A helical minibinder against a STAS/SEC14 domain protein

The starting design was a helical minibinder of 87 residues, set against a STAS/SEC14 domain-containing protein from Flammeovirga.

Target sequence: MYSQKLSEGSCYSILWDNQLEILKVIFQLDSQIIKNDFKKNFVSQIETIASKKPKKVIIDNNQQQHEIIQDLQWWMNVQYAEVFHNAKTQKLAWIVSNDFLQKYLLYNMITPEQLEGLLKTHYFSKEFDAIEWLKL

Starting binder: MEEEEEKELLIKLIMEEMERAIKKSGNTEFTKEFKEETLEKIKKQTEELNLESLKILLKALKKARGMDPQDFFFFYGVLYNKLKDNQ

Predicted complex (target, then binder):
Amino acid sequence: MYSQKLSEGSCYSILWDNQLEILKVIFQLDSQIIKNDFKKNFVSQIETIASKKPKKVIIDNNQQQHEIIQDLQWWMNVQYAEVFHNAKTQKLAWIVSNDFLQKYLLYNMITPEQLEGLLKTHYFSKEFDAIEWLKL
Amino acid sequence: MEEEEEKELLIKLIMEEMERAIKKSGNTEFTKEFKEETLEKIKKQTEELNLESLKILLKALKKARGMDPQDFFFFYGVLYNKLKDNQ
Repeated sequence: MYSQKLSEGSCYSILWDNQLEILKVIFQLDSQIIKNDFKKNFVSQIETIASKKPKKVIIDNNQQQHEIIQDLQWWMNVQYAEVFHNAKTQKLAWIVSNDFLQKYLLYNMITPEQLEGLLKTHYFSKEFDAIEWLKL
Repeated sequence: MEEEEEKELLIKLIMEEMERAIKKSGNTEFTKEFKEETLEKIKKQTEELNLESLKILLKALKKARGMDPQDFFFFYGVLYNKLKDNQ
């Protein structure tokens, strides 16, 4: 169970589990989001990750339905790749919808071998499964 | 071809792959600034790579053309950082 909220903005929360040493990013979209607020929130999220330097991370995208997040996930992923590399993060679990997971399984076979020995990533539809994988 | 000329060609080709991928992410006025910012950042990152790294990167990006934009840009970032650290 997550024991600490490390940061919070209008569209996200970052939680930390002291026992498991897992950082969790949750996207929460209960209000209108303008472009500048989104960038500020994301910069703050990245700064928190950079400061905490987590080895194990969950990004929970399953609760997000806002078009702005879907449209900008690629942009966020550019920043994530850099911050997790600099933090020396070892495992990254993505919580995604079942629909996305089915699509990913169809295309996973084209992942290049050049990613071996780097940040291990995996997609899940359930947080329980993600936590069990992160413990390995 | 001289090394600098070959690097300039490879950088151009890599940026063409990134531009192709970013077109798939939709094209609204809201996202335009993010696309321009990202392409500029990626160009600067790609220009830091040596010739061997550029060859590896381009080959990998061509194989990854089937990825959705979110995975494609994450893949670029992970690979770029690995190549940068190893050169």

The binder made most of its contacts through two helices. Helix 2 lay against the target's Leu72 and Trp74 and formed salt bridges with its Lys35 and Lys39. Helix 4 ran from the target's Trp74 toward His85 and also reached Leu115 and Leu118. All structures and changes in binding described here came from prediction, not experiment. Each trial altered the parent, meaning the best design up to that point, and was judged against it.

The first trial made F74N in helix 4, where the binder's phenylalanine sat among the target's Asn77, Tyr80, Ala81, Leu92 and Leu119. The variant was a much poorer predicted binder and could not be placed reliably on the target. A small polar amide probably could not replace a ring in this largely nonpolar pocket.

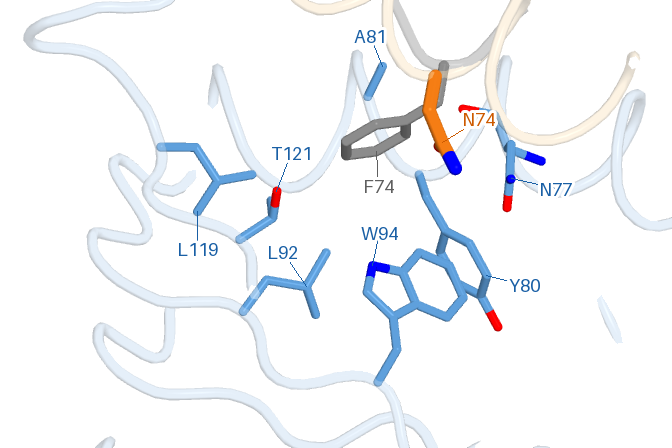
F74N laid onto the parent's pose near Tyr80, Leu92 and Leu119, with the old side chain gray, the new one orange and target residues blue. Here and below, any dashes link polar atoms that lie close in one sampled model; only those that persist from model to model count as bonds in the text.

The second trial combined F34I with L79D. The binder's Phe34, in helix 2, touched the target's Lys35, Phe38, Lys39, Leu72, Trp74 and Trp75, while Leu79, in helix 4, had no consistent partner. The pair gave a much poorer predicted binder, with an uncertain binding mode. Isoleucine may have fitted badly, or aspartate may have disturbed the binder's own packing; the effects could not be separated.

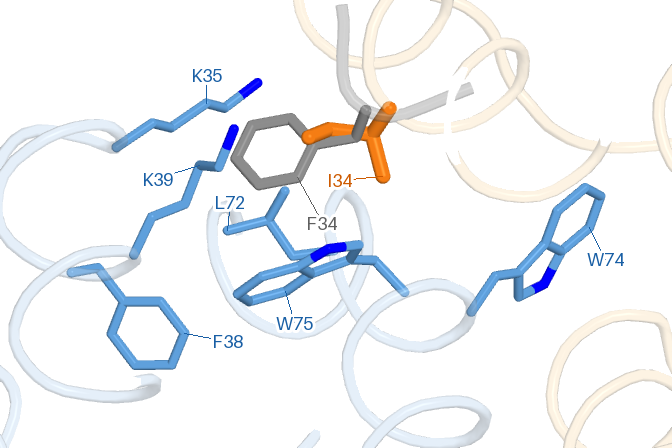
F34I beside the target's Lys35, Lys39, Leu72 and Trp74.

Next came P69I and K82M, both in helix 4. The proline grazed the target's Trp74, and the lysine lay against its Leu118. The result was a comparable predicted binder, and the parent was kept. Ile69 met Trp74 more fully, but Met82 only brushed Leu115, so a small gain may have offset a small loss.

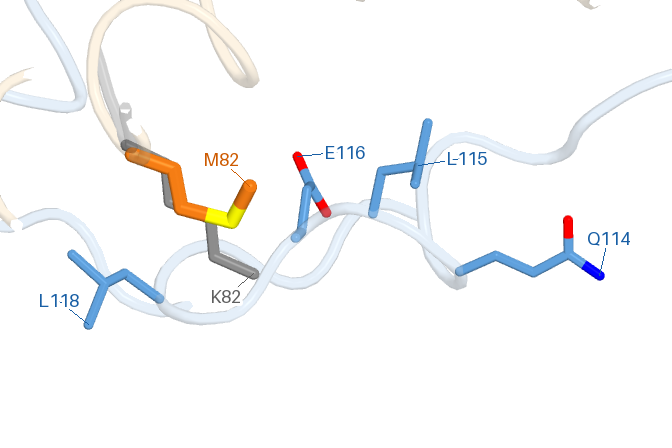
K82M near the target's Leu115, Glu116 and Leu118.

G77E added a side chain to helix 4 where glycine had just reached the target's Ala81. This made a far poorer predicted binder. The binder adopted a different pose, in which the glutamate found no lasting partner. The helix probably approached the target too closely here to admit a long, charged group.

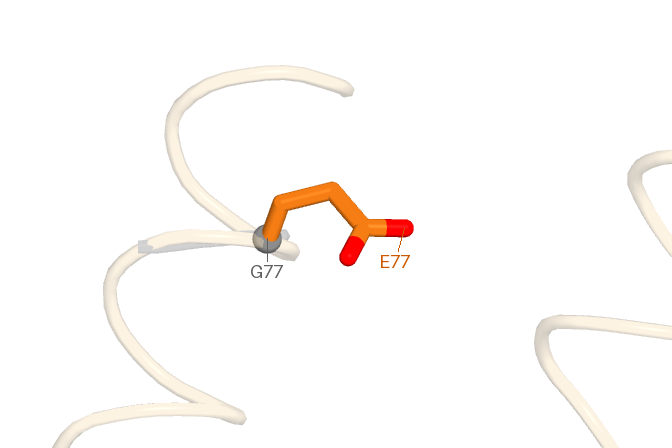
G77E, with the parent laid onto the new pose and no target residue close enough to draw.

F73M replaced a helix 4 ring that rested on the target's Trp74 and Val78. The variant was neither a better nor a poorer predicted binder, and it was not adopted. Methionine kept both contacts, suggesting that a sizeable, flexible nonpolar side chain could do the ring's job.

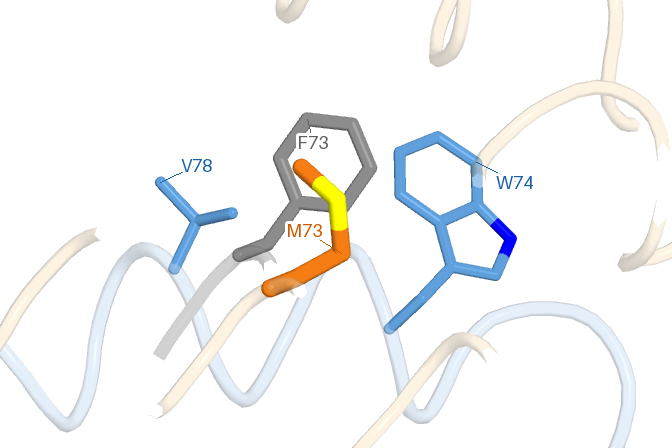
F73M against the target's Trp74 and Val78.

F34P returned to the binder's phenylalanine between the target's Lys35, Lys39 and Trp74. A much poorer predicted binder resulted. The pose shifted, Pro34 made no stable contact, and the binder's Ile22 and Ser25 left Trp74. Proline lacks the backbone NH needed for helical hydrogen bonding, so it probably distorted helix 2.

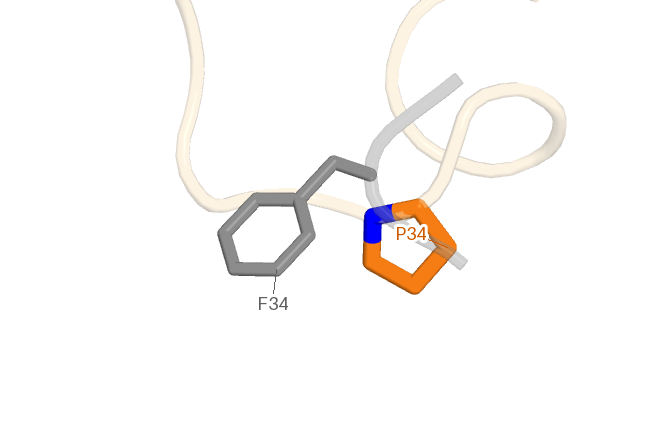
F34P, with the parent laid onto the new pose and no target residue within drawing range.

In the seventh trial, V78T changed a helix 4 valine that touched the target's Leu118. The variant was a better predicted binder and became the parent. Thr78 leaned on Leu115 instead, and the binder's Asp85 settled against the target's His85. Threonine keeps valine's branched shape while adding a hydroxyl, which may have suited a partly exposed site, but these small shifts did not clearly explain the gain.

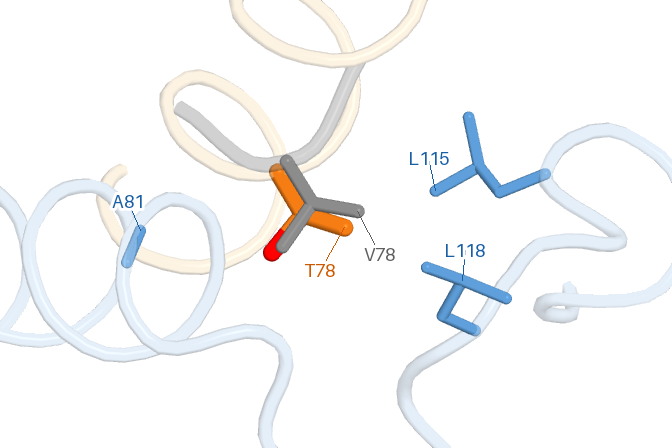
V78T among the target's Ala81, Leu115 and Leu118.

F34D and F73H were then tried together. The binder's Phe34 lay against the target's Lys35, Lys39, Leu72, Trp74 and Trp75, and its Phe73 against Trp74 and Val78. This was a far poorer predicted binder, for which no dependable pose emerged. Both nonpolar rings flanking Trp74 had been replaced by more polar groups, and this trial alone could not show which change mattered.

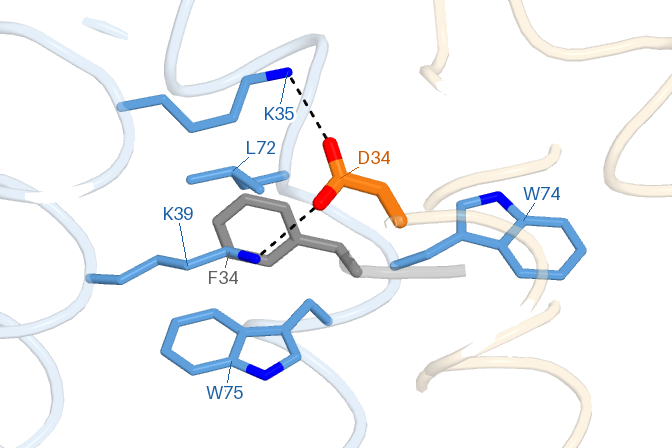
F34D near the target's Lys35, Lys39 and Trp74.

F30V shortened a helix 2 side chain that touched the target's Lys35, Ile68 and Leu72. It gave an essentially equivalent predicted binder, so the parent stood. Valine retained only the Ile68 contact, implying that the ring's wider reach contributed little.

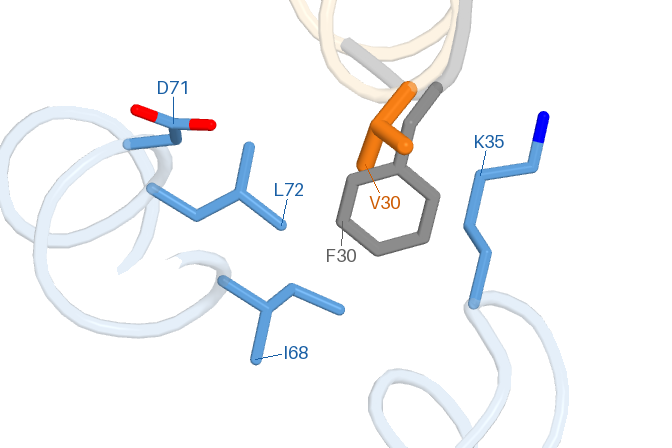
F30V near the target's Lys35, Ile68 and Leu72.

K82E reversed a charge in helix 4. In this parent, the lysine lay along the target's Leu115 and hydrogen-bonded to the backbone of Glu116. The mutation produced a much poorer predicted binder with no well-defined placement. Since neutral methionine had been tolerated alongside P69I, the likelier problem was the added negative charge near Glu116 and its backbone carbonyl, rather than loss of the positive one.

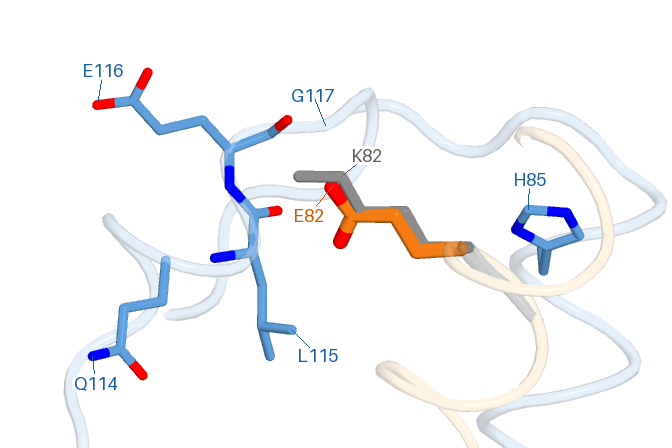
K82E laid onto the parent's pose, near the target's Leu115 and Glu116.

F30Y added a hydroxyl to the binder's ring beside the target's Lys35, Ile68 and Leu72. The variant was about as good a predicted binder as the parent, which was retained. Tyrosine hydrogen-bonded to the target's Asp71, but the binder's Glu33 lost its salt bridge to the target's Lys35. The new bond may simply have compensated for such losses.

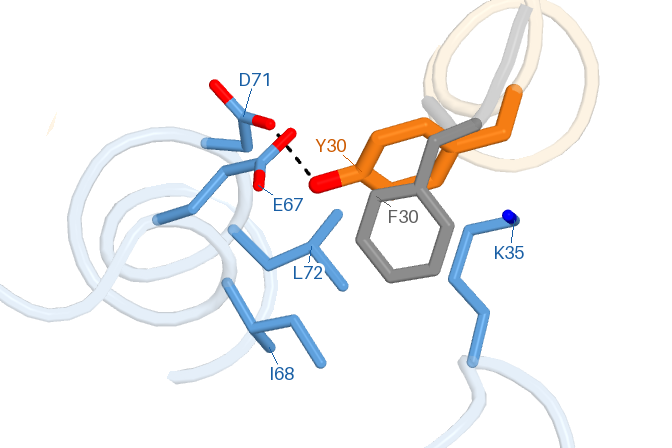
F30Y beside the target's Lys35, Asp71 and Leu72.

The twelfth trial made F34D alone, removing the binder's ring from among the target's Lys35, Lys39, Leu72, Trp74 and Trp75. It yielded a better predicted binder and was carried forward with V78T. Asp34 formed salt bridges with both lysines while still touching Trp74. The binder's Glu33 and Glu37 each gave up a bridge, but its Asn27 and Phe30 gained backbone hydrogen bonds with the target's Asp71 and Lys35, respectively. A short acid apparently matched the paired positive charges better than the ring had. The comparison also implicated F73H in the eighth trial's loss, at least in combination with Asp34.

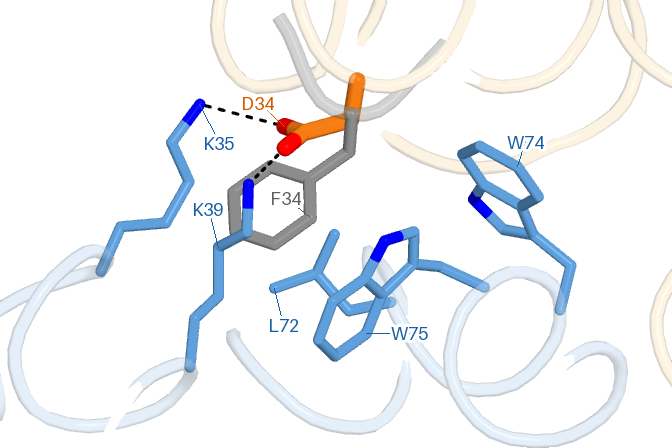
F34D with the target's Lys35, Lys39, Leu72 and Trp74.

Q70G and D71Q changed neighbors near the start of helix 4. The binder's Gln70 touched the target's Gln73 and made a backbone hydrogen bond with Asn77, while its Asp71 hydrogen-bonded to Tyr123. The double mutant was a better predicted binder and became the new parent. Gly70 kept the backbone bond, Gln71 lay against the target's Tyr104, Tyr107 and Tyr123, and the binder's Phe74 and Phe75 now reached Tyr107. Glycine may have allowed a closer approach, and a longer, neutral side chain may have suited the tyrosines, but neither mutation was tested alone.

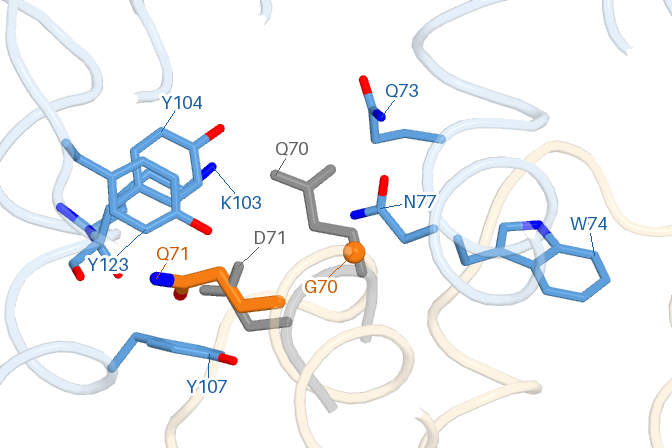
Q70G and D71Q near the target's Asn77, Tyr104, Tyr107 and Tyr123.

F73A cut the binder's ring on the target's Trp74 and Val78 down to a methyl group. The variant was a poorer predicted binder. Alanine still touched Trp74 but no longer reached Val78, and the binder's Phe74 lost contact with Tyr107. Taken with the methionine and histidine variants, this suggested that the position needed both bulk and nonpolar character.

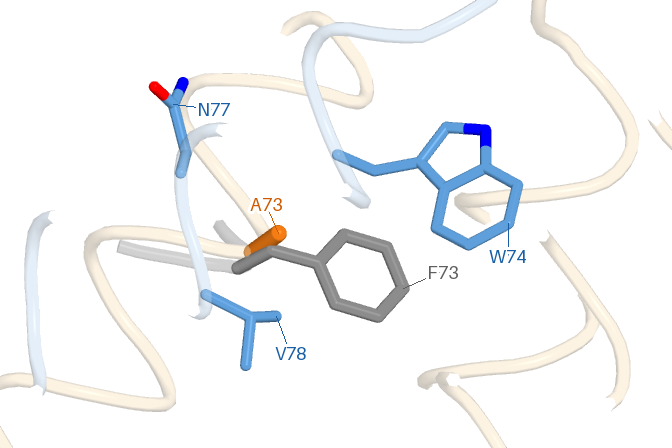
F73A beside the target's Trp74 and Val78.

N81H altered a helix 4 asparagine lying against the target's His85. It was much the same as a predicted binder and was not kept. Histidine added a contact with the target's Glu82 and a backbone hydrogen bond with His85. These lay near the interface's edge, where competition from water may have limited their value.

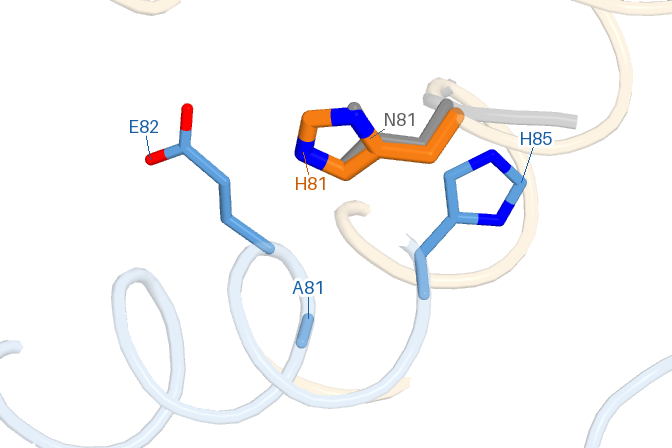
N81H near the target's Ala81, Glu82 and His85.

I22Q was paired with L83R. The binder's Ile22, in helix 1, rested on the target's Trp74, whereas Leu83, in helix 4, had no regular target contact. Together they made a poorer predicted binder. Gln22 only skimmed Trp74, Arg83 found no partner, and the binder's Gln71 and Phe74 lost contact with Tyr104 and Tyr107, respectively. Reduced nonpolar cover for Trp74 was a plausible cause, although the arginine could have acted indirectly.

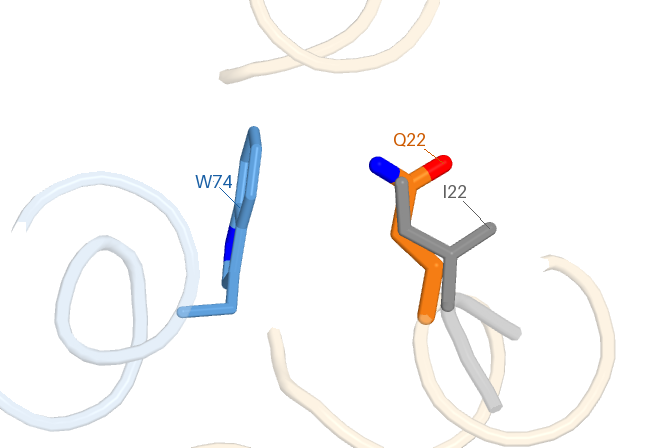
I22Q beside the target's Trp74.

F74K replaced a binder ring now surrounded by the target's Asn77, Tyr80, Ala81, Phe84, Leu92, Trp94, Tyr107, Leu119 and Thr121. The variant was a much poorer predicted binder. Of those partners, lysine kept only Asn77 and Trp94. As with asparagine, the pocket was probably left poorly filled, and burying a charge would have added to the cost.

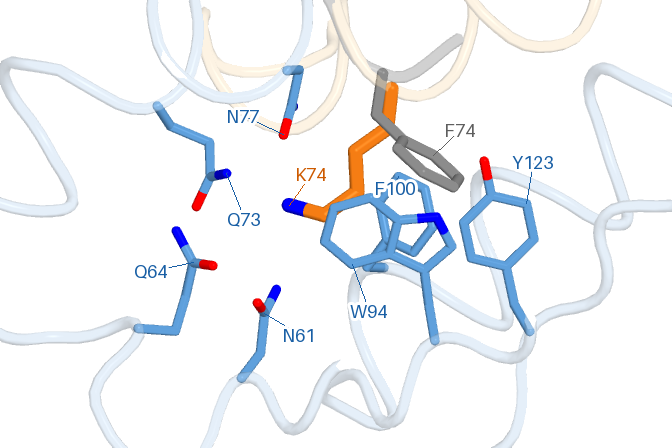
F74K, with the parent laid onto the new pose, near the target's Asn77, Trp94 and Tyr123.

F30W came with A64E. The binder's Phe30 touched the target's Lys35, Ile68, Asp71 and Leu72, and Ala64, in helix 3, lightly met Ile110. The combination was a poorer predicted binder. Both new residues kept the old contacts, yet the binder's Phe74 and Phe75 parted from Tyr107. Either the larger ring or the charge beside Ile110 may have nudged helix 4; the local contacts did not say which.

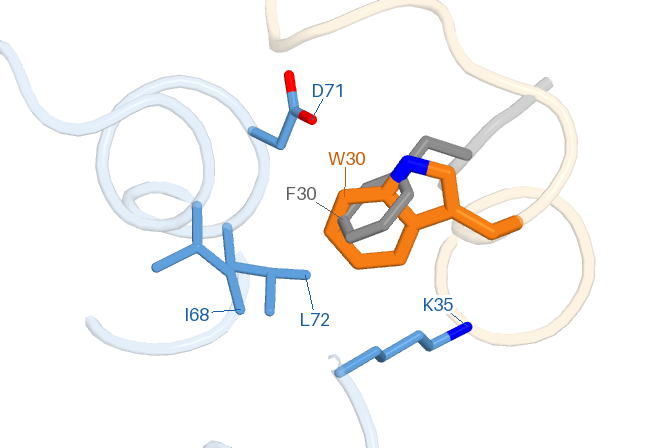
F30W near the target's Lys35, Ile68, Asp71 and Leu72.

I22V was combined with G26I. The binder's Ile22 lay on the target's Trp74, and Gly26, in the loop after helix 1, grazed the target's Gln70 and Asp71. This gave a far poorer predicted binder. Neither new residue held a contact, the binder's Ser25 left Trp74, and its Asn27 lost the backbone bond with Asp71. Valine may have been too short, or isoleucine unable to adopt the glycine's loop conformation.

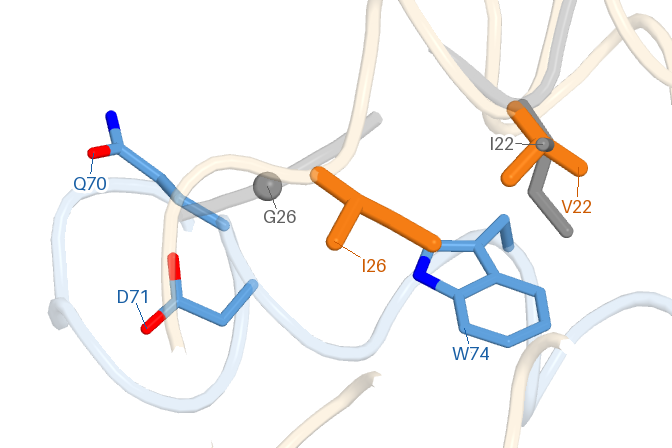
I22V and G26I near the target's Gln70, Asp71 and Trp74.

The best design overall came from the thirteenth trial and carried F34D, Q70G, D71Q and V78T. It was a far better predicted binder than the starting design, with a confidently modelled interface.

Final binder: MEEEEEKELLIKLIMEEMERAIKKSGNTEFTKEDKEETLEKIKKQTEELNLESLKILLKALKKARGMDPGQFFFFYGTLYNKLKDNQ

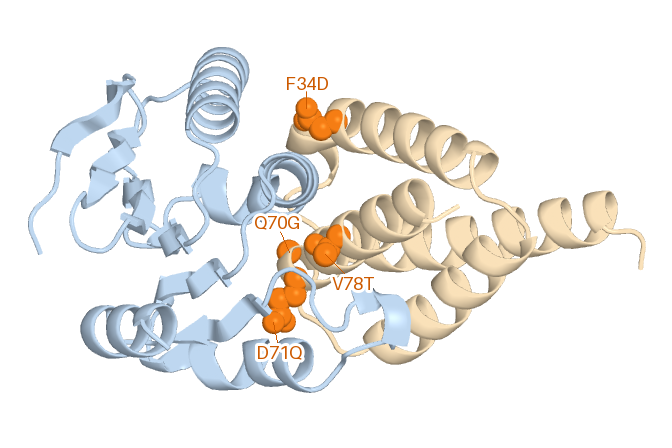
The final complex, with the target pale blue, the binder pale orange and side chains that differ from the start as orange spheres.

The predictions favored a large nonpolar anchor at binder position 74, where phenylalanine filled the pocket lined by the target's Tyr80, Leu92, Trp94 and Leu119. They also favored nonpolar cover for the target's Trp74, from phenylalanine or methionine at binder position 73 and probably isoleucine at 22. Aspartate was preferred at 34, facing the target's Lys35 and Lys39, and threonine at 78, near its Leu115 and Leu118. Glycine at 70 and glutamine at 71 were favored as a pair, bringing helix 4 against the target's tyrosines. Binder positions 30 and 81 accepted alternatives without evident gain.

The predictions disfavored polar or charged residues at binder position 74, alanine and probably histidine at 73, proline at 34, and glutamate at 77 or 82. Glycine remained the safer choice at 77 and, less certainly, at 26. Charge appeared useful where it met an opposite charge on the target, and costly in a nonpolar pocket, at a tight approach or beside a like charge.